# Reading a nanobody interface on a DUF551 domain

A tryptophan in a loop near the N-terminus is the landmark of this site on a DUF551 domain-containing protein from Pasteurellaceae. Beside it run strands bearing leucines and a valine, with a lysine and a glutamate farther along.

Target: MTKENNGWISVDDRLPDDGKEGLILNSFVHLGSFHDGIWYKPFGGFNFAEIQNVTHWQPIPEPPKKD

Starting nanobody: QVQLQESGGGLVQPGGSLRLSCAASGSGFRFHVMGWYRQDPGKGRELVALIDMEGYADYAGSVKGRFTISRDNAKNTVYLEMSSLKPEDTAVYYCNAIASRRGGLPEAFWGQGTQVTVSS

Computed backbone of the complex, before any changes:
């Protein structure tokens, strides 16, 4: 059921398209992206850091549309 | 459970500035991803900015360079500093939190919204 996942997608189920920004979950939630099998988050200037032990990801959440 | 309360909206002239605040209740604020979304009449909500626990921010292209999201973990508060405001920035602005929870995956929470109107 999609409700028990709260919109999260397991990395064992599928991976996002390369370069797409989203939310990344290990022990904490991070902003970041996926490229060529590696998860990244920005850190200072133009630099990026690899994120380890990612279990789940999701696209940037869409807010509730109704009311 | 997280409860969010926005404030700081109002009427401002084009080119003006406003600072929105969102006070969060509950524990664990320092670990949340916090964000601002906005909604024009007749449209869905759109992302304005997100900030993660380490302070990295992501912005919608339409607000980059004009808006700044920040957080104060001591006050459980996230801010949106808006400058160079344009009439197209007129919207209800909603605070959002993606909060980690015991025994489950993180979940989204929303505030009630604060109106920003940019008009002569």
């Amino acid at each position: 059921m999609t409700k028990e996942n709260n919109g999260w997608i397991s990395v064992d189920d599928r991976l996002p398209d390369d370069g797409k920004e989203g939310l990344i979950l290990n022990s904490f939630v991070h902003l970041g992206s996926f490229h060529d099998g590696i998860w990244y988050k920005p850190f200072g200037g133009f630099n990026f850091a690899e994120i380890q032990n990612v279990t789940h990801w999701q696209p940037i959440p869409e807010p509730p549309k109704k009311d | 459970q997280v409860q969010l309360q926005e404030s700081g909206g109002g009427l401002v002239q084009p080119g003006g500035s406003l600072r929105l605040s969102c006070a969060a209740s509950g524990s664990g604020f320092r670990f949340h991803v916090m964000g601002w979304y906005r909604q024009d009449p007749g449209k869905g909500r759109e992302l304005v900015a997100l900030i993660d626990m380490e302070g990295y921010a992501d912005y919608a292209g339409s607000v980059k360079g004009r808006f700044t999201i920040s957080r104060d973990n001591a006050k459980n508060t996230v801010y949106l500093e808006m400058s160079s405001l344009k009439p197209e920035d007129t919207a209800v602005y909603y605070c959002n939190a993606i909060a980690s929870r015991r025994g489950g995956l993180p979940e989204a929470f929303w505030g009630q919204g604060t109106q920003v109107t940019v008009s002569s």

Structures and binding effects alike come from a computer model, not from experiments. Numbering is sequential along each chain, with no antibody scheme. Each step mutates the best nanobody so far, called the template, and is compared with it. The template stays the same unless I say otherwise.

At the start, the binder's CDR3 lies against target Trp8, and CDR1 touches target Leu23, Phe28 and Val29. CDR2 covers target Leu31 and reaches the charged pair of Lys41 and Glu21.

## CDR2 and the charged side of the site

Step 1: the Ile51Phe, Glu54Asn and Ala57Phe mutations are predicted to compromise affinity for the target. The model cannot place this variant reliably, so there are no new contacts to read. Binder Glu54 has a salt bridge to target Lys41 that neutral asparagine cannot keep. Positions 51 and 57 only graze target Leu31, and may lack room for aromatic rings.

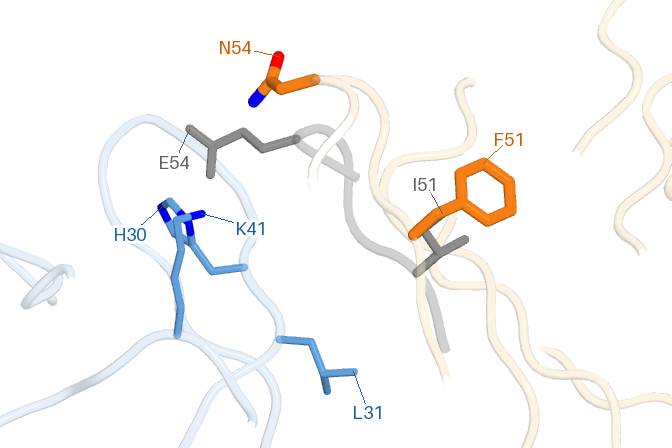
Glu54Asn and Ile51Phe near target His30, Leu31 and Lys41, with old side chains gray, new ones orange and target residues blue. Only one of the repeated predictions is pictured each time, with dashes for its possible hydrogen bonds; the text follows the consensus of the predictions, so the two can differ.

Step 2: according to the structural model, Leu50Met with Asp58His increases binding. Methionine rests on the same target residues as leucine, Leu31 and Ile60. The clearer change is at 58, where aspartate sits near the like charge of target Glu21 and histidine instead packs against it and forms a hydrogen bond. Relieving that repulsion is a plausible cause, though the two mutations are not separated. Both join the template.

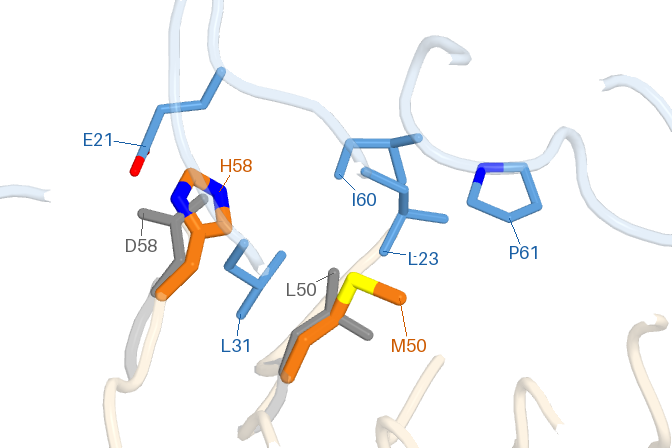
Leu50Met and Asp58His with target Glu21, Leu23, Leu31, Ile60 and Pro61.

Step 3: Met50Leu and Met53Asn may render the binder less potent than the template. The restored leucine keeps both partners of position 50. Binder Met53, however, lies against the ring of target Phe28, while asparagine only brushes that residue and others nearby. The lost nonpolar contact is the likelier cost.

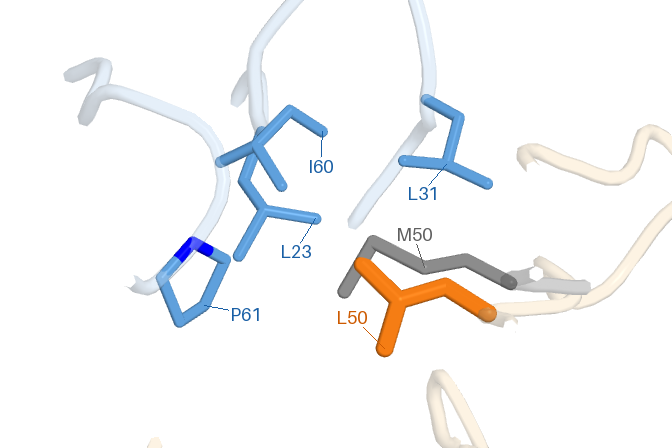
Met50Leu with target Leu23, Leu31, Ile60 and Pro61.

## The nonpolar surface around Trp8 and Val29

Step 4: the Glu54Gln, Tyr56Pro and Pro106Tyr mutations are expected to compromise affinity severely. No dependable pose emerges. In the template, binder Pro106 nestles against target Trp8, Leu25 and Val29, with a backbone hydrogen bond to Trp8, and tyrosine may be too large there. The variant also gives up the charge at 54 and the ring at 56, which spans target Glu21, Leu31, Lys41 and Pro42.

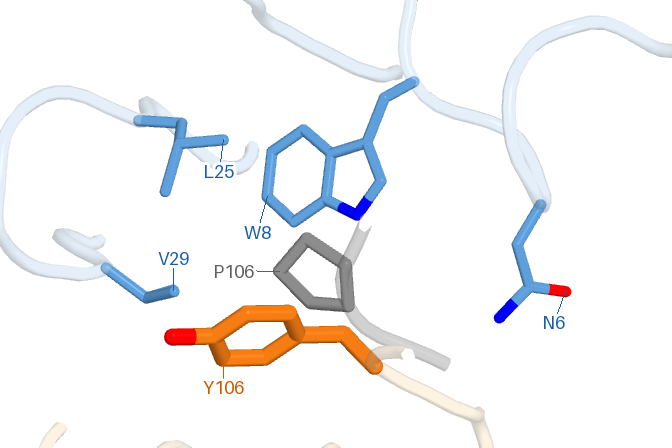
Pro106Tyr with target Asn6, Trp8, Leu25 and Val29.

Step 5: in the model, Val33Leu, His58Tyr and Ile98Asp decrease binding sharply. Again the complex cannot be placed with confidence. Binder Val33 and Ile98 both cover target Leu23 and Val29, so Asp98 would put a charge on a greasy surface. That is my main suspect, but crowding at 33 or losing the histidine beside target Glu21 could contribute.

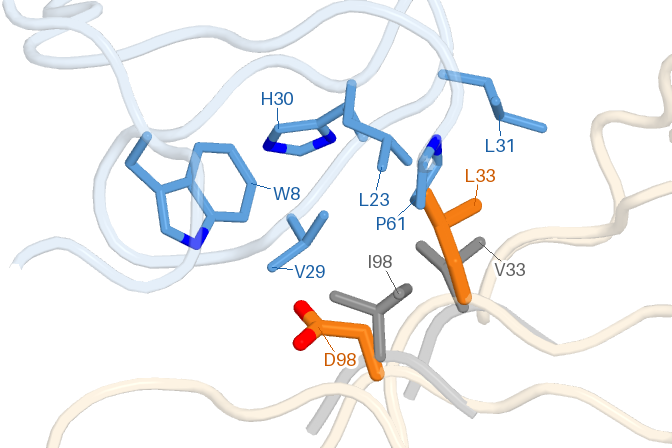
Ile98Asp and Val33Leu, laid onto the template's pose, with target Trp8, Leu23, Val29 and Leu31.

Step 6: Val33Ile, Met50Leu and Leu105Pro may make the binder far less potent. Binder Leu105 packs against target Asn5, Trp8 and His56 and makes a backbone hydrogen bond to Asn6. Proline, short and without a backbone NH, hardly reaches this surface, and neighboring Pro106 loses its bond to target Trp8. Binder position 33 trades target Leu23 for His30, Leu50 loses Ile60, and Ile98 loses Leu23. A new hydrogen bond from binder Ser100 to the backbone of target Val29 evidently does not compensate.

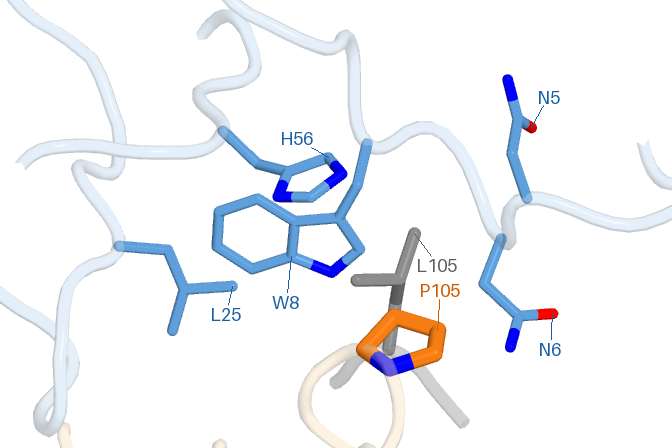
Leu105Pro with target Asn5, Asn6, Trp8, Leu25 and His56.

Step 7: the Met50Leu, Met53Glu and Leu105Pro mutations compromise predicted affinity. Leu50 keeps its partners, but neither Glu53 nor Pro105 holds a steady contact. CDR1 rearranges, with binder Arg30 and His32 replacing Phe31 against target Phe28. Binder Pro106 again loses its bond to target Trp8, which suggests that proline at 105 unsettles the loop.

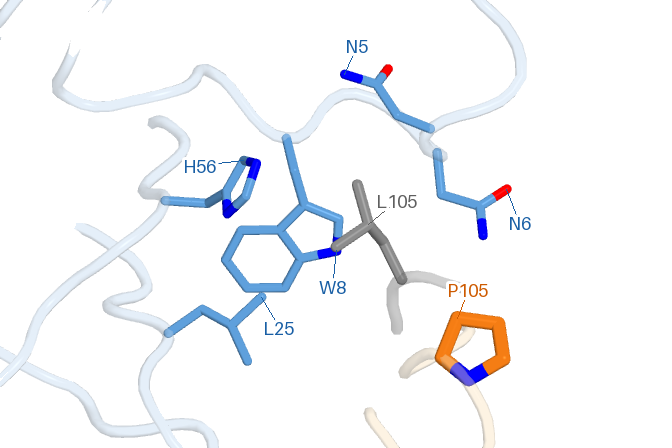
Leu105Pro beside target Asn5, Asn6, Trp8, Leu25 and His56.

## CDR2 across Leu31, Lys41 and Glu21

Step 8: according to the model, Asp52Glu with Glu54Ala decreases binding. Binder Asp52 packs on target His30 and Leu31, hydrogen bonds to the Leu31 backbone and pairs with Lys41. The longer glutamate keeps only the salt bridge, and Ala54 makes no lasting contact. CDR1 also loses contacts with target Phe28 and Leu23. One acid still reaches the lysine, but the fit around it looks looser.

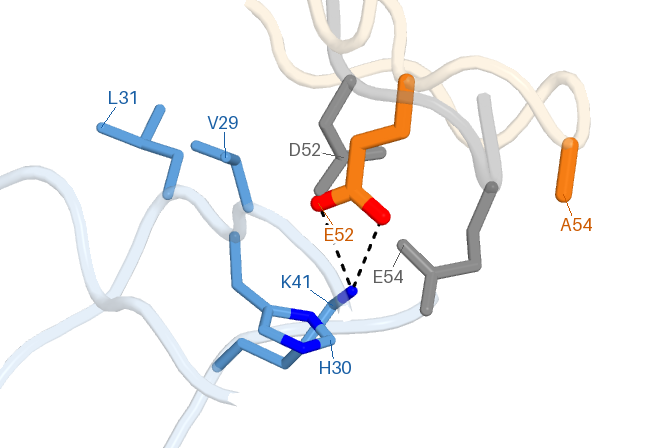
Asp52Glu and Glu54Ala with target Val29, His30, Leu31 and Lys41.

Step 9: Ile51Val and Asp52Asn may leave the binder far less potent. Neither new residue touches the target consistently. Position 51 has little contact to lose, whereas all the interactions of Asp52 disappear. Losing the charge accounts for the salt bridge, but the contacts do not explain why such similar shapes cost so much.

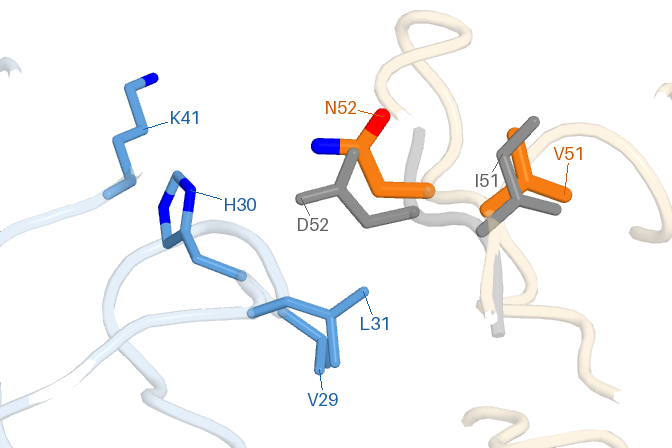
Asp52Asn and Ile51Val with target Val29, His30, Leu31 and Lys41.

Step 10: the Met50Leu, Glu54Asp and His58Arg mutations are predicted to spare affinity, leaving it about level. Each preserves the local chemistry. Leu50 covers target Leu31 and Ile60, Asp54 still pairs with target Lys41, and Arg58 forms a salt bridge with target Glu21. Unless opposing effects cancel, these positions accept substitutes of a suitable kind. With no gain, none is kept.

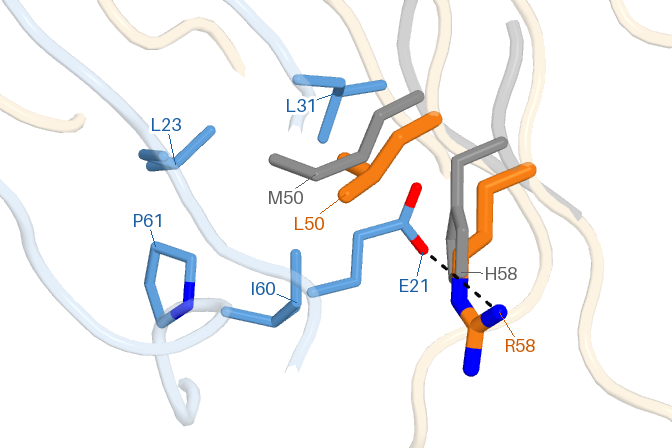
Met50Leu and His58Arg with target Glu21, Leu23, Leu31, Ile60 and Pro61.

Step 11: modelled binding decreases with Asp52Met and Glu107Ser. Met52 retains only the packing on target Leu31, and Ser107 in CDR3 barely reaches target Asn6, which the glutamate leans on. Binder Val33, Met50 and His58 each lose a packing contact, although Tyr37 gains one on target Pro61. The long methionine may be nudging its neighbors out of position.

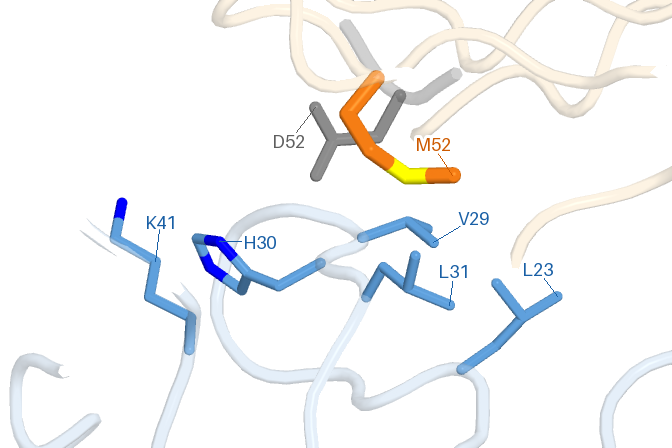
Asp52Met with target Leu23, Val29, His30, Leu31 and Lys41.

Step 12: Ile51Phe and Glu54Pro may render the binder much less potent. The model finds no trustworthy arrangement. Proline removes the acid facing target Lys41 and restricts the CDR2 backbone. As in step 1, phenylalanine at 51 comes together with that lost charge, so their effects cannot be told apart.

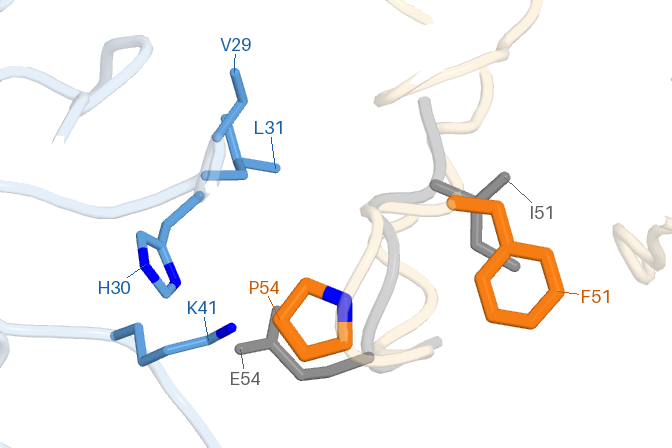
Glu54Pro and Ile51Phe with target Val29, His30, Leu31 and Lys41.

Step 13: the Tyr56Leu and Pro106Val mutations are expected to compromise affinity. Leu56 keeps the tyrosine's packing on target Leu31, Lys41 and Pro42, but cannot hydrogen bond to Glu21. Val106 still touches target Trp8 and Leu25, yet loses Val29 and the backbone bond to Trp8. Binder Leu105 also slips off target Asn5 and Trp8, while Ser100 picks up target Ser27 and Phe28. Proline's rigidity may be what holds CDR3 in place.

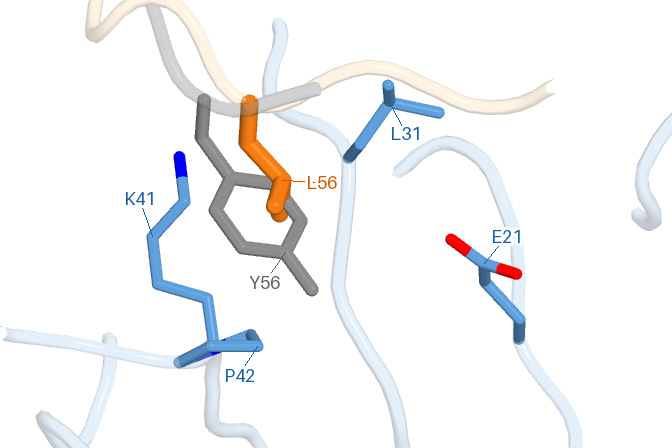
Tyr56Leu with target Glu21, Leu31, Lys41 and Pro42.

## CDR3 along Asn6 and Trp8

Step 14: according to the model, Met53Asp, Leu105His and Pro106Phe greatly decrease binding. There is no reliable pose to inspect. Both binder residues that rest on target Trp8 change at once, one becoming more polar and the other much bulkier. Asp53 also offers a charge to target Phe28 in place of a nonpolar chain.

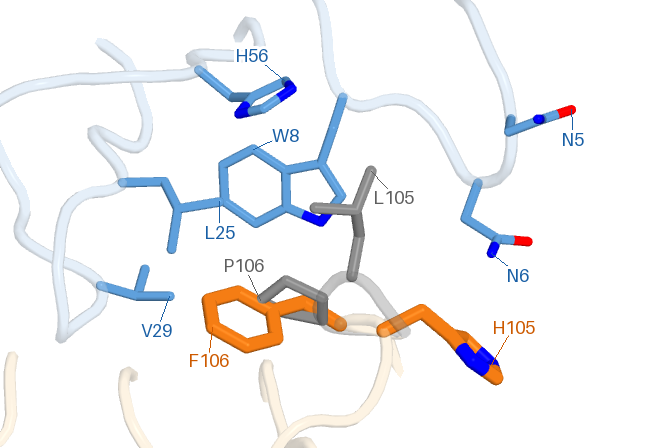
Pro106Phe and Leu105His with target Asn6, Trp8, Leu25, Val29 and His56.

Step 15: Phe31Lys, Tyr56Ser and Pro106Gln may make the binder far less potent. Its placement is uncertain, so only the old contacts offer clues. The variant removes the binder rings lying on target Phe28 and Pro42, and brings a flexible polar side chain to target Trp8, Leu25 and Val29. Any of these could matter.

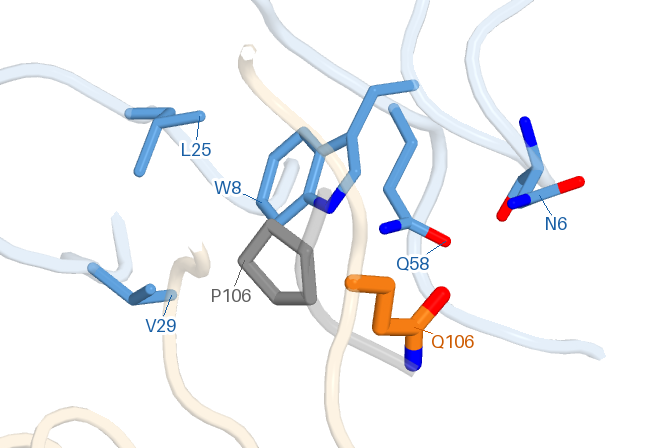
Pro106Gln with target Asn6, Trp8, Leu25, Val29 and Gln58.

Step 16: the Val33Met, Asp52Glu and Pro106Ile mutations are predicted to compromise affinity heavily. The model again fails to settle on a pose. Met33 needs more room against target Leu23 and Val29, and Glu52 already fits poorly in step 8. Ile106 is nonpolar, like the valine in step 13, which hints that hydrophobicity alone cannot replace proline's shape.

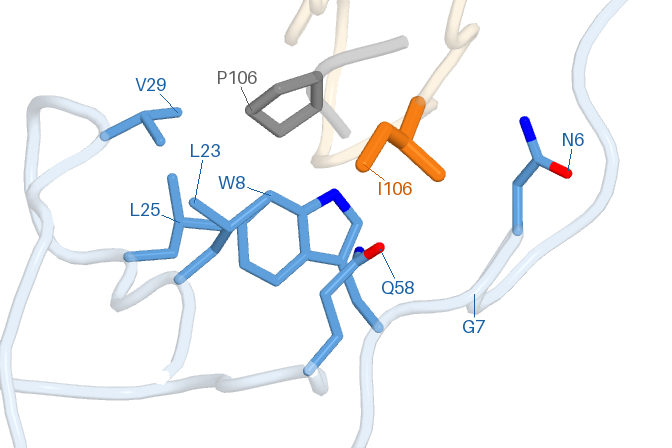
Pro106Ile with target Asn6, Trp8, Leu23, Leu25 and Val29.

Step 17: in the structural model, Glu107Ala with Ala108Pro increases binding. Ala107 only skims target Asn6, but Pro108 now packs against it from a position that had no steady contact. The proline may also stiffen CDR3 while leaving Leu105 and Pro106 in place, though the gain belongs to the pair. Both mutations enter the template.

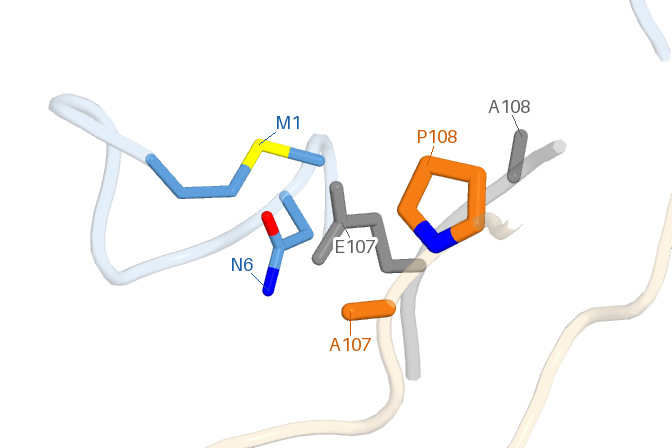
Ala108Pro and Glu107Ala with target Met1 and Asn6.

## Positions 52 and 56 over Leu31 and Pro42

Step 18: Asp52Ser, Tyr56Phe and Leu105Tyr may render the binder less potent. Tyr105 keeps every contact of the leucine, which points toward CDR2 as the cause. Ser52 touches only target Leu31. Phe56, lacking the hydroxyl, leaves target Glu21 and Leu31 and lies on Pro42 and Phe43. Binder Val33 also loses target Leu23.

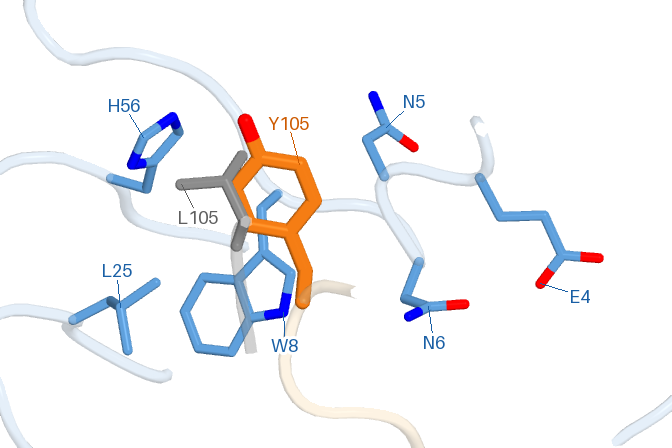
Leu105Tyr with target Asn5, Asn6, Trp8, Leu25 and His56.

Step 19: the Arg30Ile, Asp52Val and Tyr56Gln mutations boost predicted affinity. Binder position 30 has no steady contact before or after. Val52 gives up the aspartate's polar interactions and simply packs on target Leu31. Gln56 also touches Leu31, and exchanges the hydrogen bond to target Glu21 for one to the Pro42 backbone. Binder His32 gains target Val29, while Phe31 and Met53 leave Phe28 and Met50 leaves Leu31.

Compact, branched valine may suit target Leu31 better than methionine or serine does, but the contacts alone do not explain the gain. All three mutations are kept.

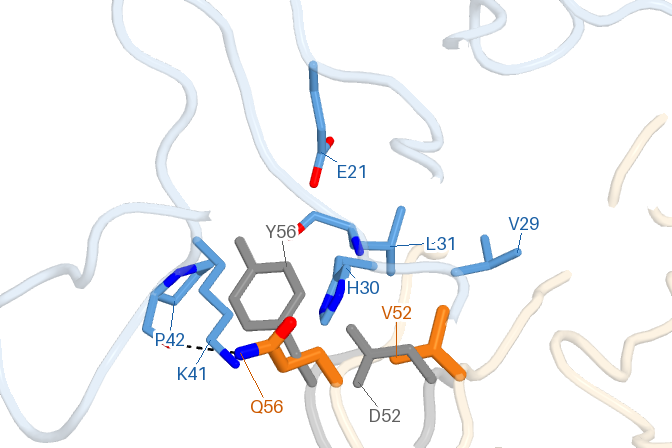
Asp52Val and Tyr56Gln with target Glu21, His30, Leu31, Lys41 and Pro42.

## The whole interface

The best design overall is the one from step 19, carrying Arg30Ile, Leu50Met, Asp52Val, Tyr56Gln, Asp58His, Glu107Ala and Ala108Pro. It is predicted to bind far better than the starting nanobody, with moderate confidence in the modelled interface.

Final nanobody: QVQLQESGGGLVQPGGSLRLSCAASGSGFIFHVMGWYRQDPGKGRELVAMIVMEGQAHYAGSVKGRFTISRDNAKNTVYLEMSSLKPEDTAVYYCNAIASRRGGLPAPFWGQGTQVTVSS

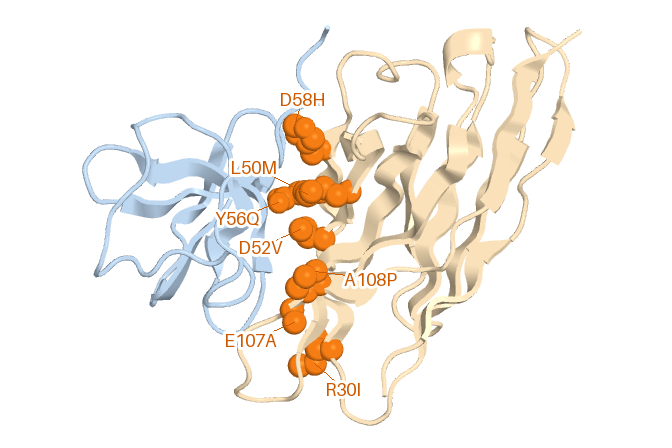
The whole complex, with the target pale blue, the binder pale orange and side chains that differ from the start as orange spheres.

## What this target wants

Around target Trp8, the predictions favor proline at binder 106 and a substantial side chain such as leucine at 105, with Ala107 and Pro108 following along target Asn6. Target Phe28, Val29 and Leu23 are covered by binder His32, Val33 and Met50, although leucine seems acceptable at 50.

In CDR2, they favor an acid at 54 for target Lys41, and histidine or arginine rather than aspartate at 58 for target Glu21. Over target Leu31, binder Asp52 with Tyr56 serves, but the best design pairs Val52 with Gln56, whose amide reaches the target's Pro42 backbone.

The changes to avoid are replacing Pro106, putting proline at 105, removing the charge at 54, enlarging Val33 and putting an acid at 98. Every variant with one of these is predicted to bind worse, but each also carries other mutations, so the repeated patterns deserve more trust than any single case.